# Reviewing a nanobody against a soybean Fe-S metabolism protein

The surface covered by this nanobody spanned a strand, neighbouring helices and loops, and the C-terminal tail of its target, an Fe-S metabolism associated domain-containing protein from Glycine subgen. Soja. All structures were computed, and every effect reflects a model's rating of the interface rather than a measurement.

Target sequence: MFYLITMTNNALLTTSSFSSAKFSLFRKPNTFTINSNILCSESKLAHKLTSLTSEFTSLTQPIDRVKRLLHYASLLPHFADNERIPANRVGGCASQVWVVAEVDERRRMRFRADSDSEISKGFCWCLVWILDGAKPEEVLSVHRDDLANINVGLGMSLKAHSRTNTWHNVLFSMQTAAKGFLL

Starting nanobody: QVQLVESGGGSVQAGGSLRLSCAASGRSISLYFVAWFRQAPGKERENVAVINPGGGTTYYAESVKGRFTISRDNAKNTVYLQMNSLKPEDTAVYYCAAYRYYSNNYPSPEVYSYWGQGTQVTVSS

A model of the two together, with the target as the first chain:
Amino acid sequence: MFYLITMTNNALLTTSSFSSAKFSLFRKPNTFTINSNILCSESKLAHKLTSLTSEFTSLTQPIDRVKRLLHYASLLPHFADNERIPANRVGGCASQVWVVAEVDERRRMRFRADSDSEISKGFCWCLVWILDGAKPEEVLSVHRDDLANINVGLGMSLKAHSRTNTWHNVLFSMQTAAKGFLL
Amino acid sequence: QVQLVESGGGSVQAGGSLRLSCAASGRSISLYFVAWFRQAPGKERENVAVINPGGGTTYYAESVKGRFTISRDNAKNTVYLQMNSLKPEDTAVYYCAAYRYYSNNYPSPEVYSYWGQGTQVTVSS
């Protein structure tokens, strides 16, 4: 459970650094953790979760939420053709999704993802943005319910059962990879 | 750009032990998954063991669990396979392989980018 992460950063985020509308497109929380010791030493994962959830919630029209997701799909970095192989496929998705995961010398996760569906590419971008740069242990601490608001805000329906499975399966795949990089 | 060289193979009587080494050169393998595979005559190449970059997570084929131990020494850029209680069925050419990324299909030989040339292990009755 990550409830402590959201509480600590309100005090830091209420300083003048959030008063500027000119930074809304570039604003990413640096860290969002339980206390200052954690904020100084660890990933910004909780800030990214809160920021992305707030962004989608603030889009009151369903079409604007869909447009934002498609915009994020366009930001997904190029994925090499030779990495679209069965070894990298995410199971259980209605669309084709690929994930590549590695760890750098500082034990921080590096993710790349792609899909043949624009909606799934948008989900991939969101997950990569939240989880990239986190330590394996931090990736594993994310609970599916922490992401439910983003899923719900993207036009849930009975056909969204397939989209829900895609989101959950991609997260599960990234967490499975993180388990592979534990010490 | 990574070269892998296996050593430590040889002949041993059943119940004996051998320790295989996989020395890497050209680049550090400290961030790589490293696996041992084996291939007996007339059989397909099969995974024996895998070790993650940090060394804390290992996988073993069921046929070798409890008898074989994979380990790594990143300072020496080397991975080991300690083989105890050897059986004639363990007779094979043993290969070291390395891969930079995670794959849930890690028992499959196609996952691995770099391969050694192999070392023979022969276990006699």
């Amino acid at each position: 459970m990550f409830y402590l992460i959201t509480m600590t950063n309100n005090a830091l985020l209420t300083t003048s650094s959030f008063s500027s509308a000119k930074f809304s497109l570039f604003r990413k929380p640096n860290t969002f953790t339980i206390n200052s010791n954690i904020l100084c030493s660890e990933s910004k994962l909780a800030h990214k979760l809160t920021s992305l959830t707030s962004e989608f919630t603030s889009l009151t029209q369903p079409i604007d939420r869909v447009k934002r997701l498609l915009h994020y799909a366009s930001l997904l970095p190029h994925f090499a053709d030779n990495e679209r192989i069965p070894a990298n496929r995410v199971g259980g998705c209605a669309s084709q999704v690929w994930v590549v995961a590695e760890v750098d010398e500082r034990r921080r996760m590096r993710f790349r993802a792609d899909s043949d569906s624009e909606i799934s590419k948008g989900f991939c971008w969101c997950l990569v943005w939240i989880l990239d740069g986190a330590k394996p242990e931090e990736v594993l601490s994310v609970h599916r319910d922490d992401l439910a608001n983003i899923n719900v805000g993207l036009g849930m329906s009975l056909k969204a059962h397939s989209r829900t499975n895609t989101w959950h399966n991609v997260l599960f795949s990234m967490q499975t990879a993180a388990k592979g990089f534990l010490l | 750009q990574v070269q892998l060289v296996e050593s430590g193979g040889g002949s041993v009587q059943a119940g004996g032990s051998l320790r295989l080494s996989c020395a890497a050169s050209g680049r550090s393998i400290s961030l790589y998954f490293v696996a041992w595979f084996r291939q007996a005559p007339g059989k397909e190449r099969e995974n024996v063991a895998v070790i993650n970059p940090g060394g804390g997570t290992t996988y073993y084929a069921e046929s070798v669990k409890g008898r074989f131990t994979i380990s790594r020494d990143n300072a020496k850029n080397t991975v080991y396979l300690q083989m105890n209680s050897l059986k004639p069925e363990d007779t094979a050419v043993y290969y070291c392989a390395a891969y930079r990324y995670y794959s849930n299909n890690y028992p499959s030989p196609e996952v691995y980018s770099y391969w050694g040339q192999g070392t023979q292990v022969t276990v006699s009755s």

Numbering runs sequentially along each chain, not by an antibody scheme. At the start, the binder's CDR3 lay against the target strand around A101 and E102 and reached the helix bearing G180 and F181. CDR1 and CDR2 also met that helix. Each mutant was built on, and compared with, the working design, the best one so far.

## 1. N52L+Y99R

N52L+Y99R came out far behind in the prediction. Binder N52, in CDR2, had hydrogen-bonded to the backbone of target G180 and L182, while Y99, in CDR3, only grazed target N88. The mutant had no reliable pose. A leucine side chain cannot form those bonds, a plausible cost, although the new arginine may also have interfered.

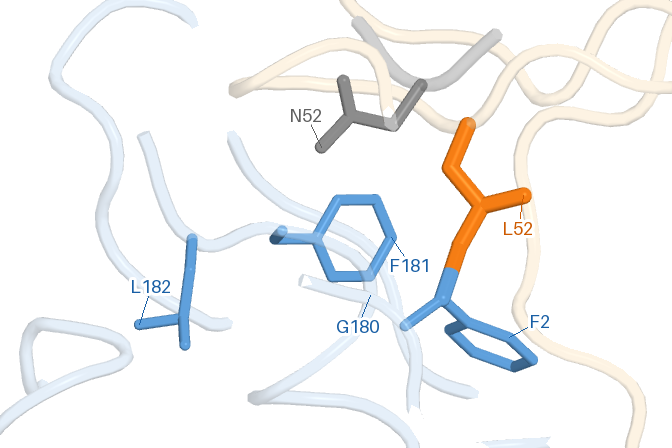
N52L near target G180, F181 and L182, with the old side chain gray, the new one orange and target residues blue. Each close-up shows one of several predicted models, with close polar atoms joined by dashes; the text goes by what most predictions agree on, which may be fewer bonds.

## 2. Y102F+S103G

With Y102F+S103G, predicted affinity was much lower. Binder Y102 had paired backbone to backbone with target A101 and rested against T176, A177, G180 and F181; binder S103 brushed target A87. The model could not place the mutant confidently. Losing either hydroxyl, or loosening CDR3 with glycine, could have been responsible.

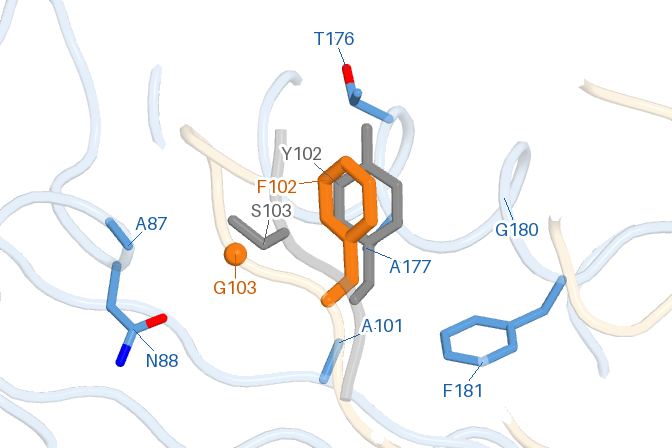
Y102F+S103G beside target A87, A101 and F181.

## 3. T57R

T57R outperformed the working design in silico and replaced it. The CDR2 threonine had scarcely reached target K179 and L182. Arginine hydrogen-bonded to the K179 backbone and lay against L182, probably because its length brought a donor within reach while its aliphatic stem met the leucine.

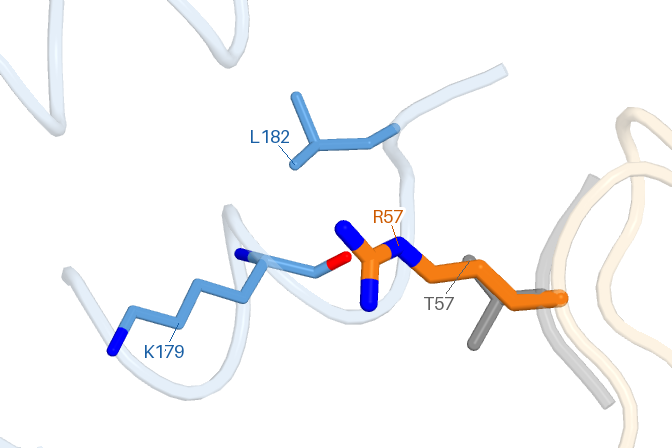
T57R with target K179 and L182.

## 4. L31A+N104Y

L31A+N104Y was markedly inferior by the score. Binder L31, in CDR1, had leaned on target D104 and E105, and binder N104 had skimmed target T176. No dependable pose emerged. Alanine may have given up useful packing, or tyrosine may have crowded CDR3.

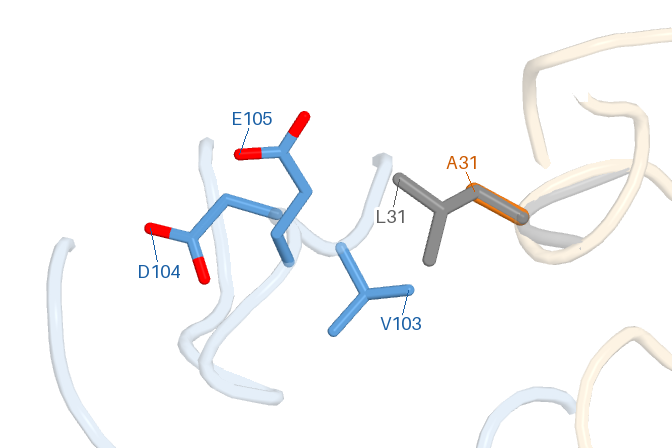
L31A, overlaid on the earlier design's pose, near target D104 and E105.

## 5. Y102W+S103G

Y102W+S103G underperformed heavily in silico. Its placement was uncertain, leaving no support for binder position 102's former contacts with the target strand and helix. Tryptophan may have been too bulky, but this mutant shared S103G with the second, so glycine could explain both losses.

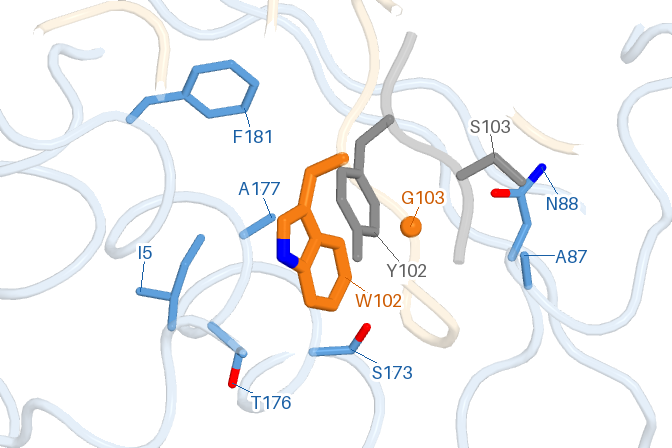
Y102W+S103G among target N88, T176, A177 and F181.

## 6. Y101F

Y101F alone left predicted affinity far lower. Binder Y101 had lain across target V100, A101 and E102; phenylalanine kept V100 and E102. That small difference hardly explained the drop. Since only a hydroxyl was removed, the site beside acidic E102 may have preferred a polar group.

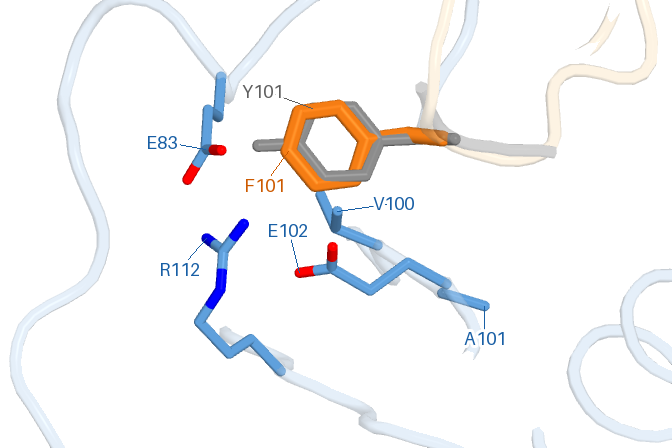
Y101F against target V100, A101 and E102.

## 7. L31H+Y101P

L31H+Y101P finished a long way behind in the prediction, with no trustworthy pose. Histidine replaced the leucine that had met target D104 and E105. Proline removed binder residue 101's hydroxyl and backbone NH, and might have distorted CDR3 along the target strand. Their effects could not be separated.

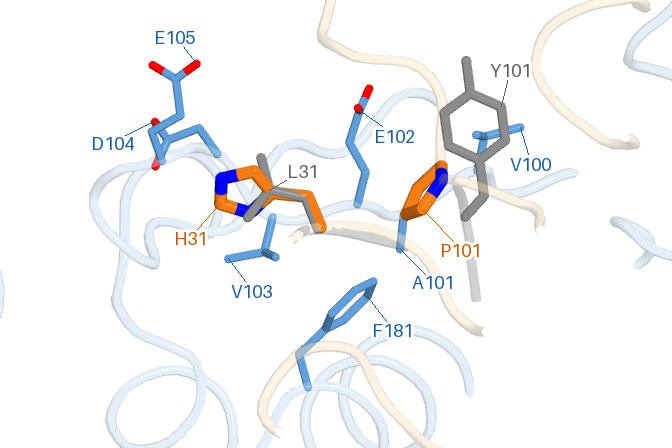
L31H+Y101P, superimposed on the earlier pose, by target V100, E102, D104 and E105.

## 8. P53S

By the score, P53S was greatly inferior. The CDR2 proline had sat against target F181, and with serine the complex could not be modelled confidently. Proline rings pack well on aromatic faces and stiffen loops, so serine probably sacrificed one or both benefits.

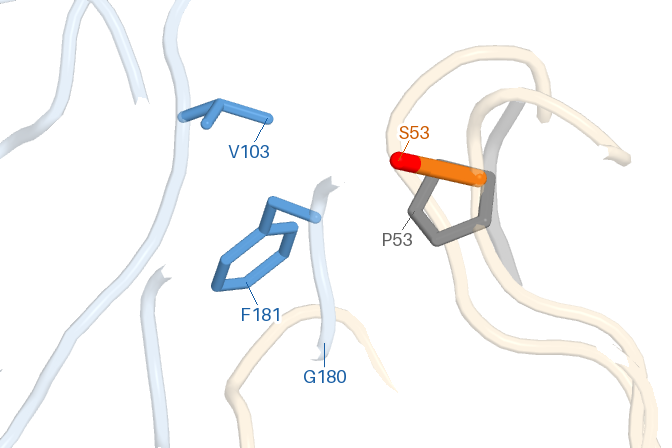
P53S next to target V103, G180 and F181.

## 9. Y101S+N104P

Y101S+N104P came out ahead in the prediction and became the working design. Binder S101 traded tyrosine's broad packing for a hydrogen bond to target E102, consistent with a preference for a hydroxyl there. At binder position 104, a faint contact with target T176 gave way to one with A87. Proline may have steadied CDR3, but neither change could be credited alone.

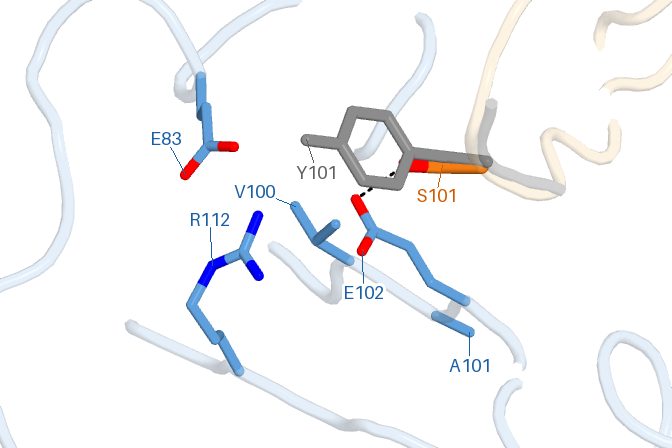
Y101S facing target V100, A101 and E102.

## 10. G56S+S101I

Predicted affinity was sharply lower for G56S+S101I. Binder S56 turned a glancing contact with target L183 into a hydrogen bond to its backbone, while I101 exchanged the bond to target E102 for packing on V100 and E102.

Binder Y102, S103 and P104 gained contacts with target A101 or N88, but packing was lost between binder L31, R100 and Y102 and target D104, E102 and G180, respectively. Those losses and the missing hydroxyl at 101 may have outweighed the gains.

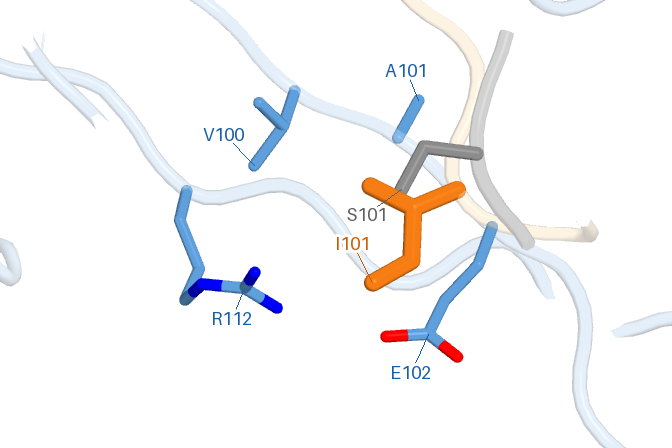
S101I beside target V100, E102 and R112.

## 11. Y102N+Y106F

Y102N+Y106F was superior by the score and was carried forward. Binder N102 kept the backbone pairing with target A101 and the packing on F181, and replaced its other helix contacts with a hydrogen bond to the A177 backbone. Binder F106 just reached target A87, where tyrosine had made no steady contact.

The pose shifted: binder S101 now also packed against target E102, S103 hydrogen-bonded to target N88, and P104 rested on N88. The smaller asparagine may have let CDR3 settle closer, though F106 could have contributed.

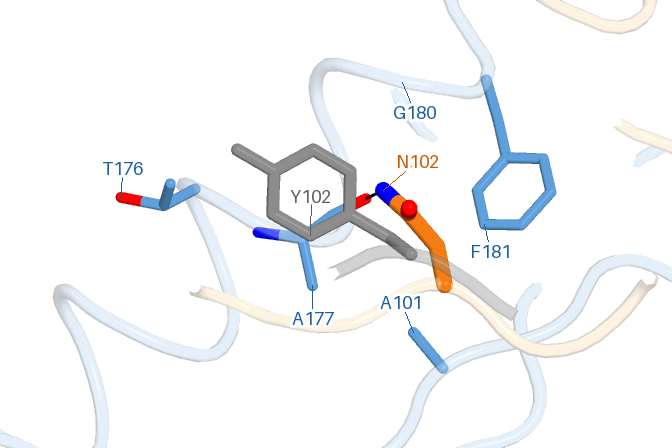
Y102N with target A101, A177 and F181.

## 12. P104G

P104G badly underperformed the working design in silico. Binder P104 had nestled against target N88 and S173, whereas the glycine mutant found no convincing pose. This single change suggested that the ring's packing, its rigidity or both mattered.

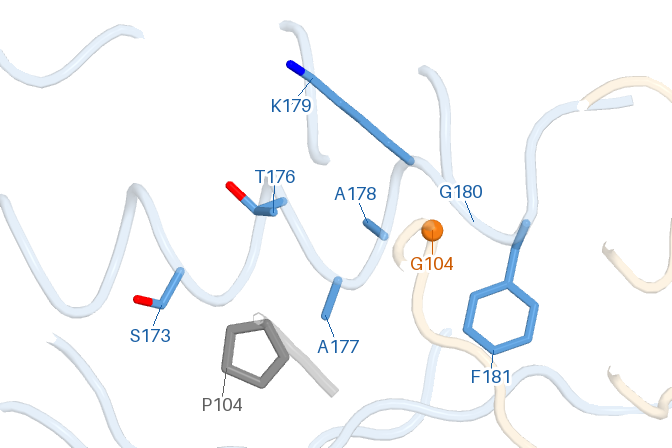
P104G, laid onto the earlier pose, near target S173, T176 and A177.

## 13. N52I+R57K

N52I+R57K fell far behind in the prediction, and its placement was unreliable. By then binder R57 only skimmed target K179, L182 and L183, and lysine preserved its charge. The likelier cause was isoleucine removing binder N52's hydrogen bonds to the target backbone, though this was not isolated.

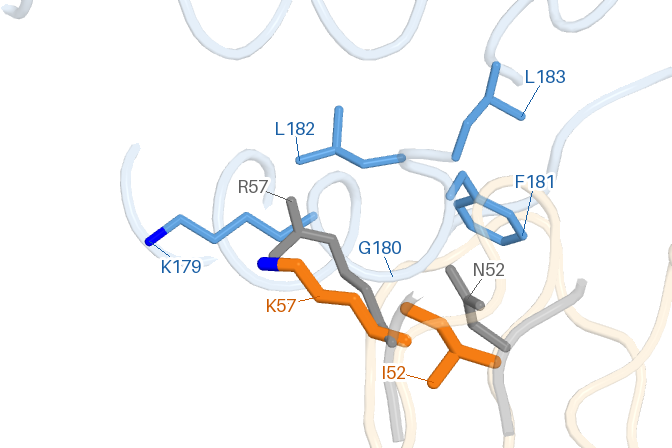
N52I+R57K, placed on the earlier pose, along target K179, G180 and L182.

## 14. F33L

F33L gave much lower predicted affinity. Binder F33, in CDR1, had covered target G180 and F181; with leucine, no confident pose remained. Glycine leaves the helix surface exposed, and a flat ring probably fitted it and the adjacent phenylalanine better than a branched side chain.

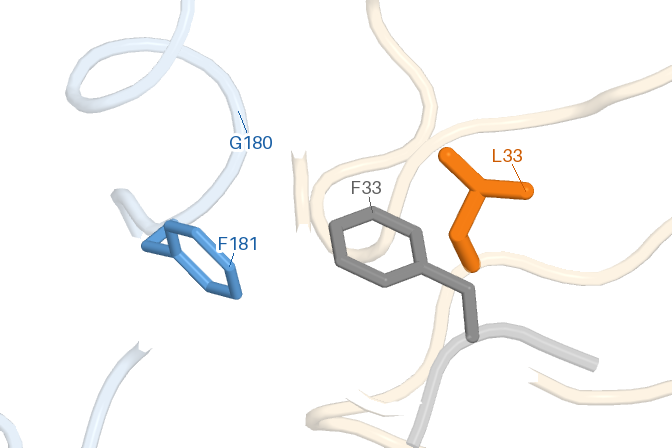
F33L at target G180 and F181.

## 15. N52L+R57Y

The score rated N52L+R57Y far inferior, and the model settled on no clear pose. Tyrosine replaced an arginine only loosely touching the target's tail. Once more, a nonpolar residue displaced binder N52, strengthening the inference that its bonds to target G180 and L182 mattered.

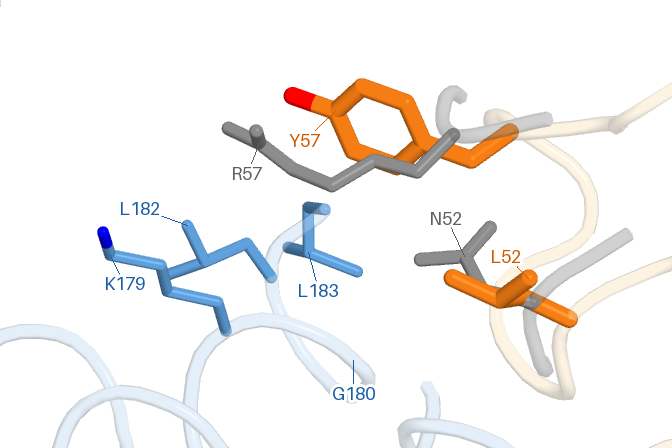
N52L+R57Y near target K179, G180, L182 and L183.

## 16. F33L+G54K

In silico, F33L+G54K underperformed by a wide margin, without a credible pose. Binder G54 had only brushed target L183. Because losing the ring at binder position 33 had been enough to cause a large drop, little could be learned about lysine.

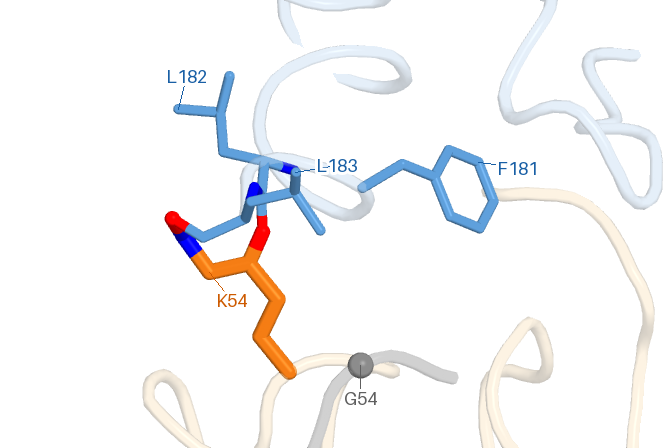
G54K beside target F181, L182 and L183.

## 17. S101A+P104I

S101A+P104I came out far behind in the prediction and could not be positioned reliably. Alanine lacked the hydroxyl that had bonded to target E102, and isoleucine replaced the rigid ring that had met target N88 and S173. Either loss might have sufficed.

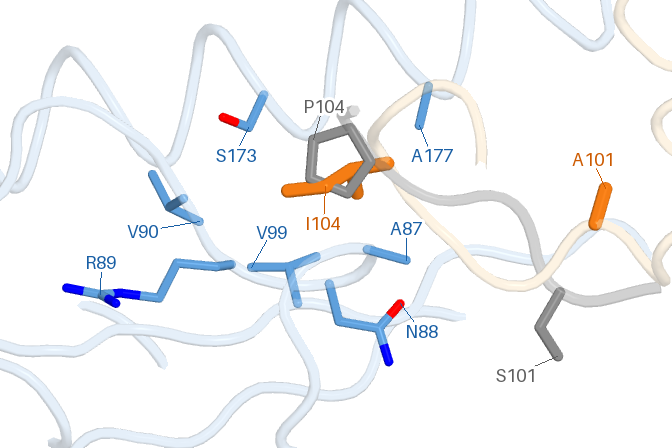
S101A+P104I, with target A87, N88 and S173.

## 18. G56L+P107M

For G56L+P107M, predicted affinity was far lower and the pose uncertain. Binder G56 and P107 had made only marginal contact with target L183 and A87, respectively, so the contacts did not explain the result. Glycine and proline often shape loops, which may have been their role.

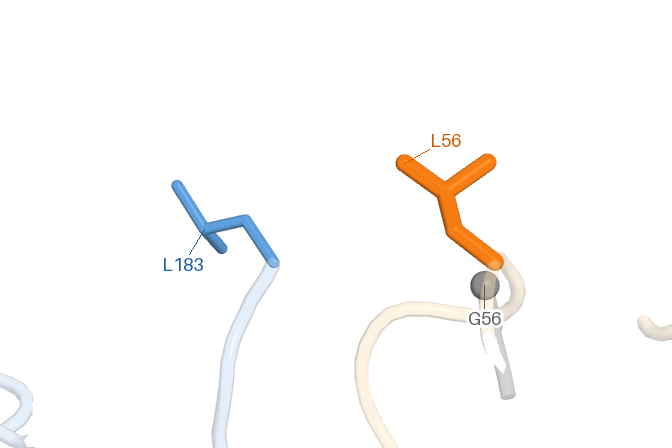
G56L next to target L183.

## The resulting design

The best design was mutant 11, which carried T57R+Y101S+Y102N+N104P+Y106F. It came out far ahead of the start in the prediction, with a confidently modelled interface.

Final nanobody: QVQLVESGGGSVQAGGSLRLSCAASGRSISLYFVAWFRQAPGKERENVAVINPGGGRTYYAESVKGRFTISRDNAKNTVYLQMNSLKPEDTAVYYCAAYRSNSPNFPSPEVYSYWGQGTQVTVSS

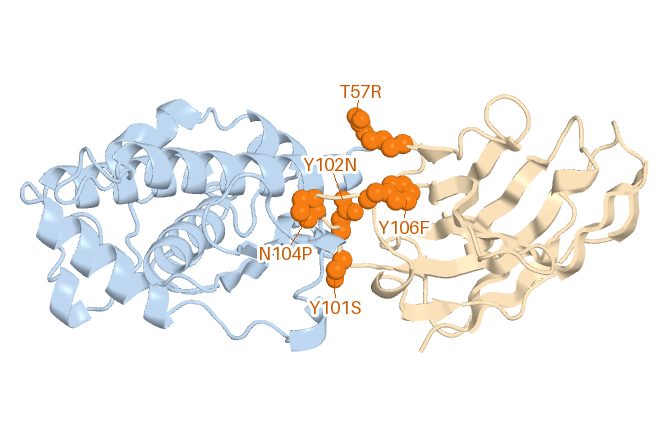
The final complex, with the target pale blue, the binder pale orange and side chains differing from the start as orange spheres.

## What the target wanted

Around target G180 and F181, the predictions favored an aromatic ring at binder position 33, proline at 53 and asparagine at 52 to bond with the target backbone. Arginine at binder 57 helped when introduced, although its contacts later faded.

Along the target strand, they favored small polar residues: binder S101 bonding to E102, and binder N102 pairing with A101 while bonding to A177. Both arrived with partner changes. Binder R100, never varied, formed a salt bridge with target E102, and binder L31 packed against target D104 and E105.

Near target A87 and N88, the preferred design had serine at binder 103 and proline at 104. Binder N105 also bonded to the backbone of target P86, A87 and R89, and binder E110 rested on target I85, though neither was varied.

The predictions argued most directly against F33L, P53S, Y101F and P104G, each tested alone. With less certainty, they disfavored nonpolar residues at binder 52 or 101, glycine at 103, and replacing L31 or G56.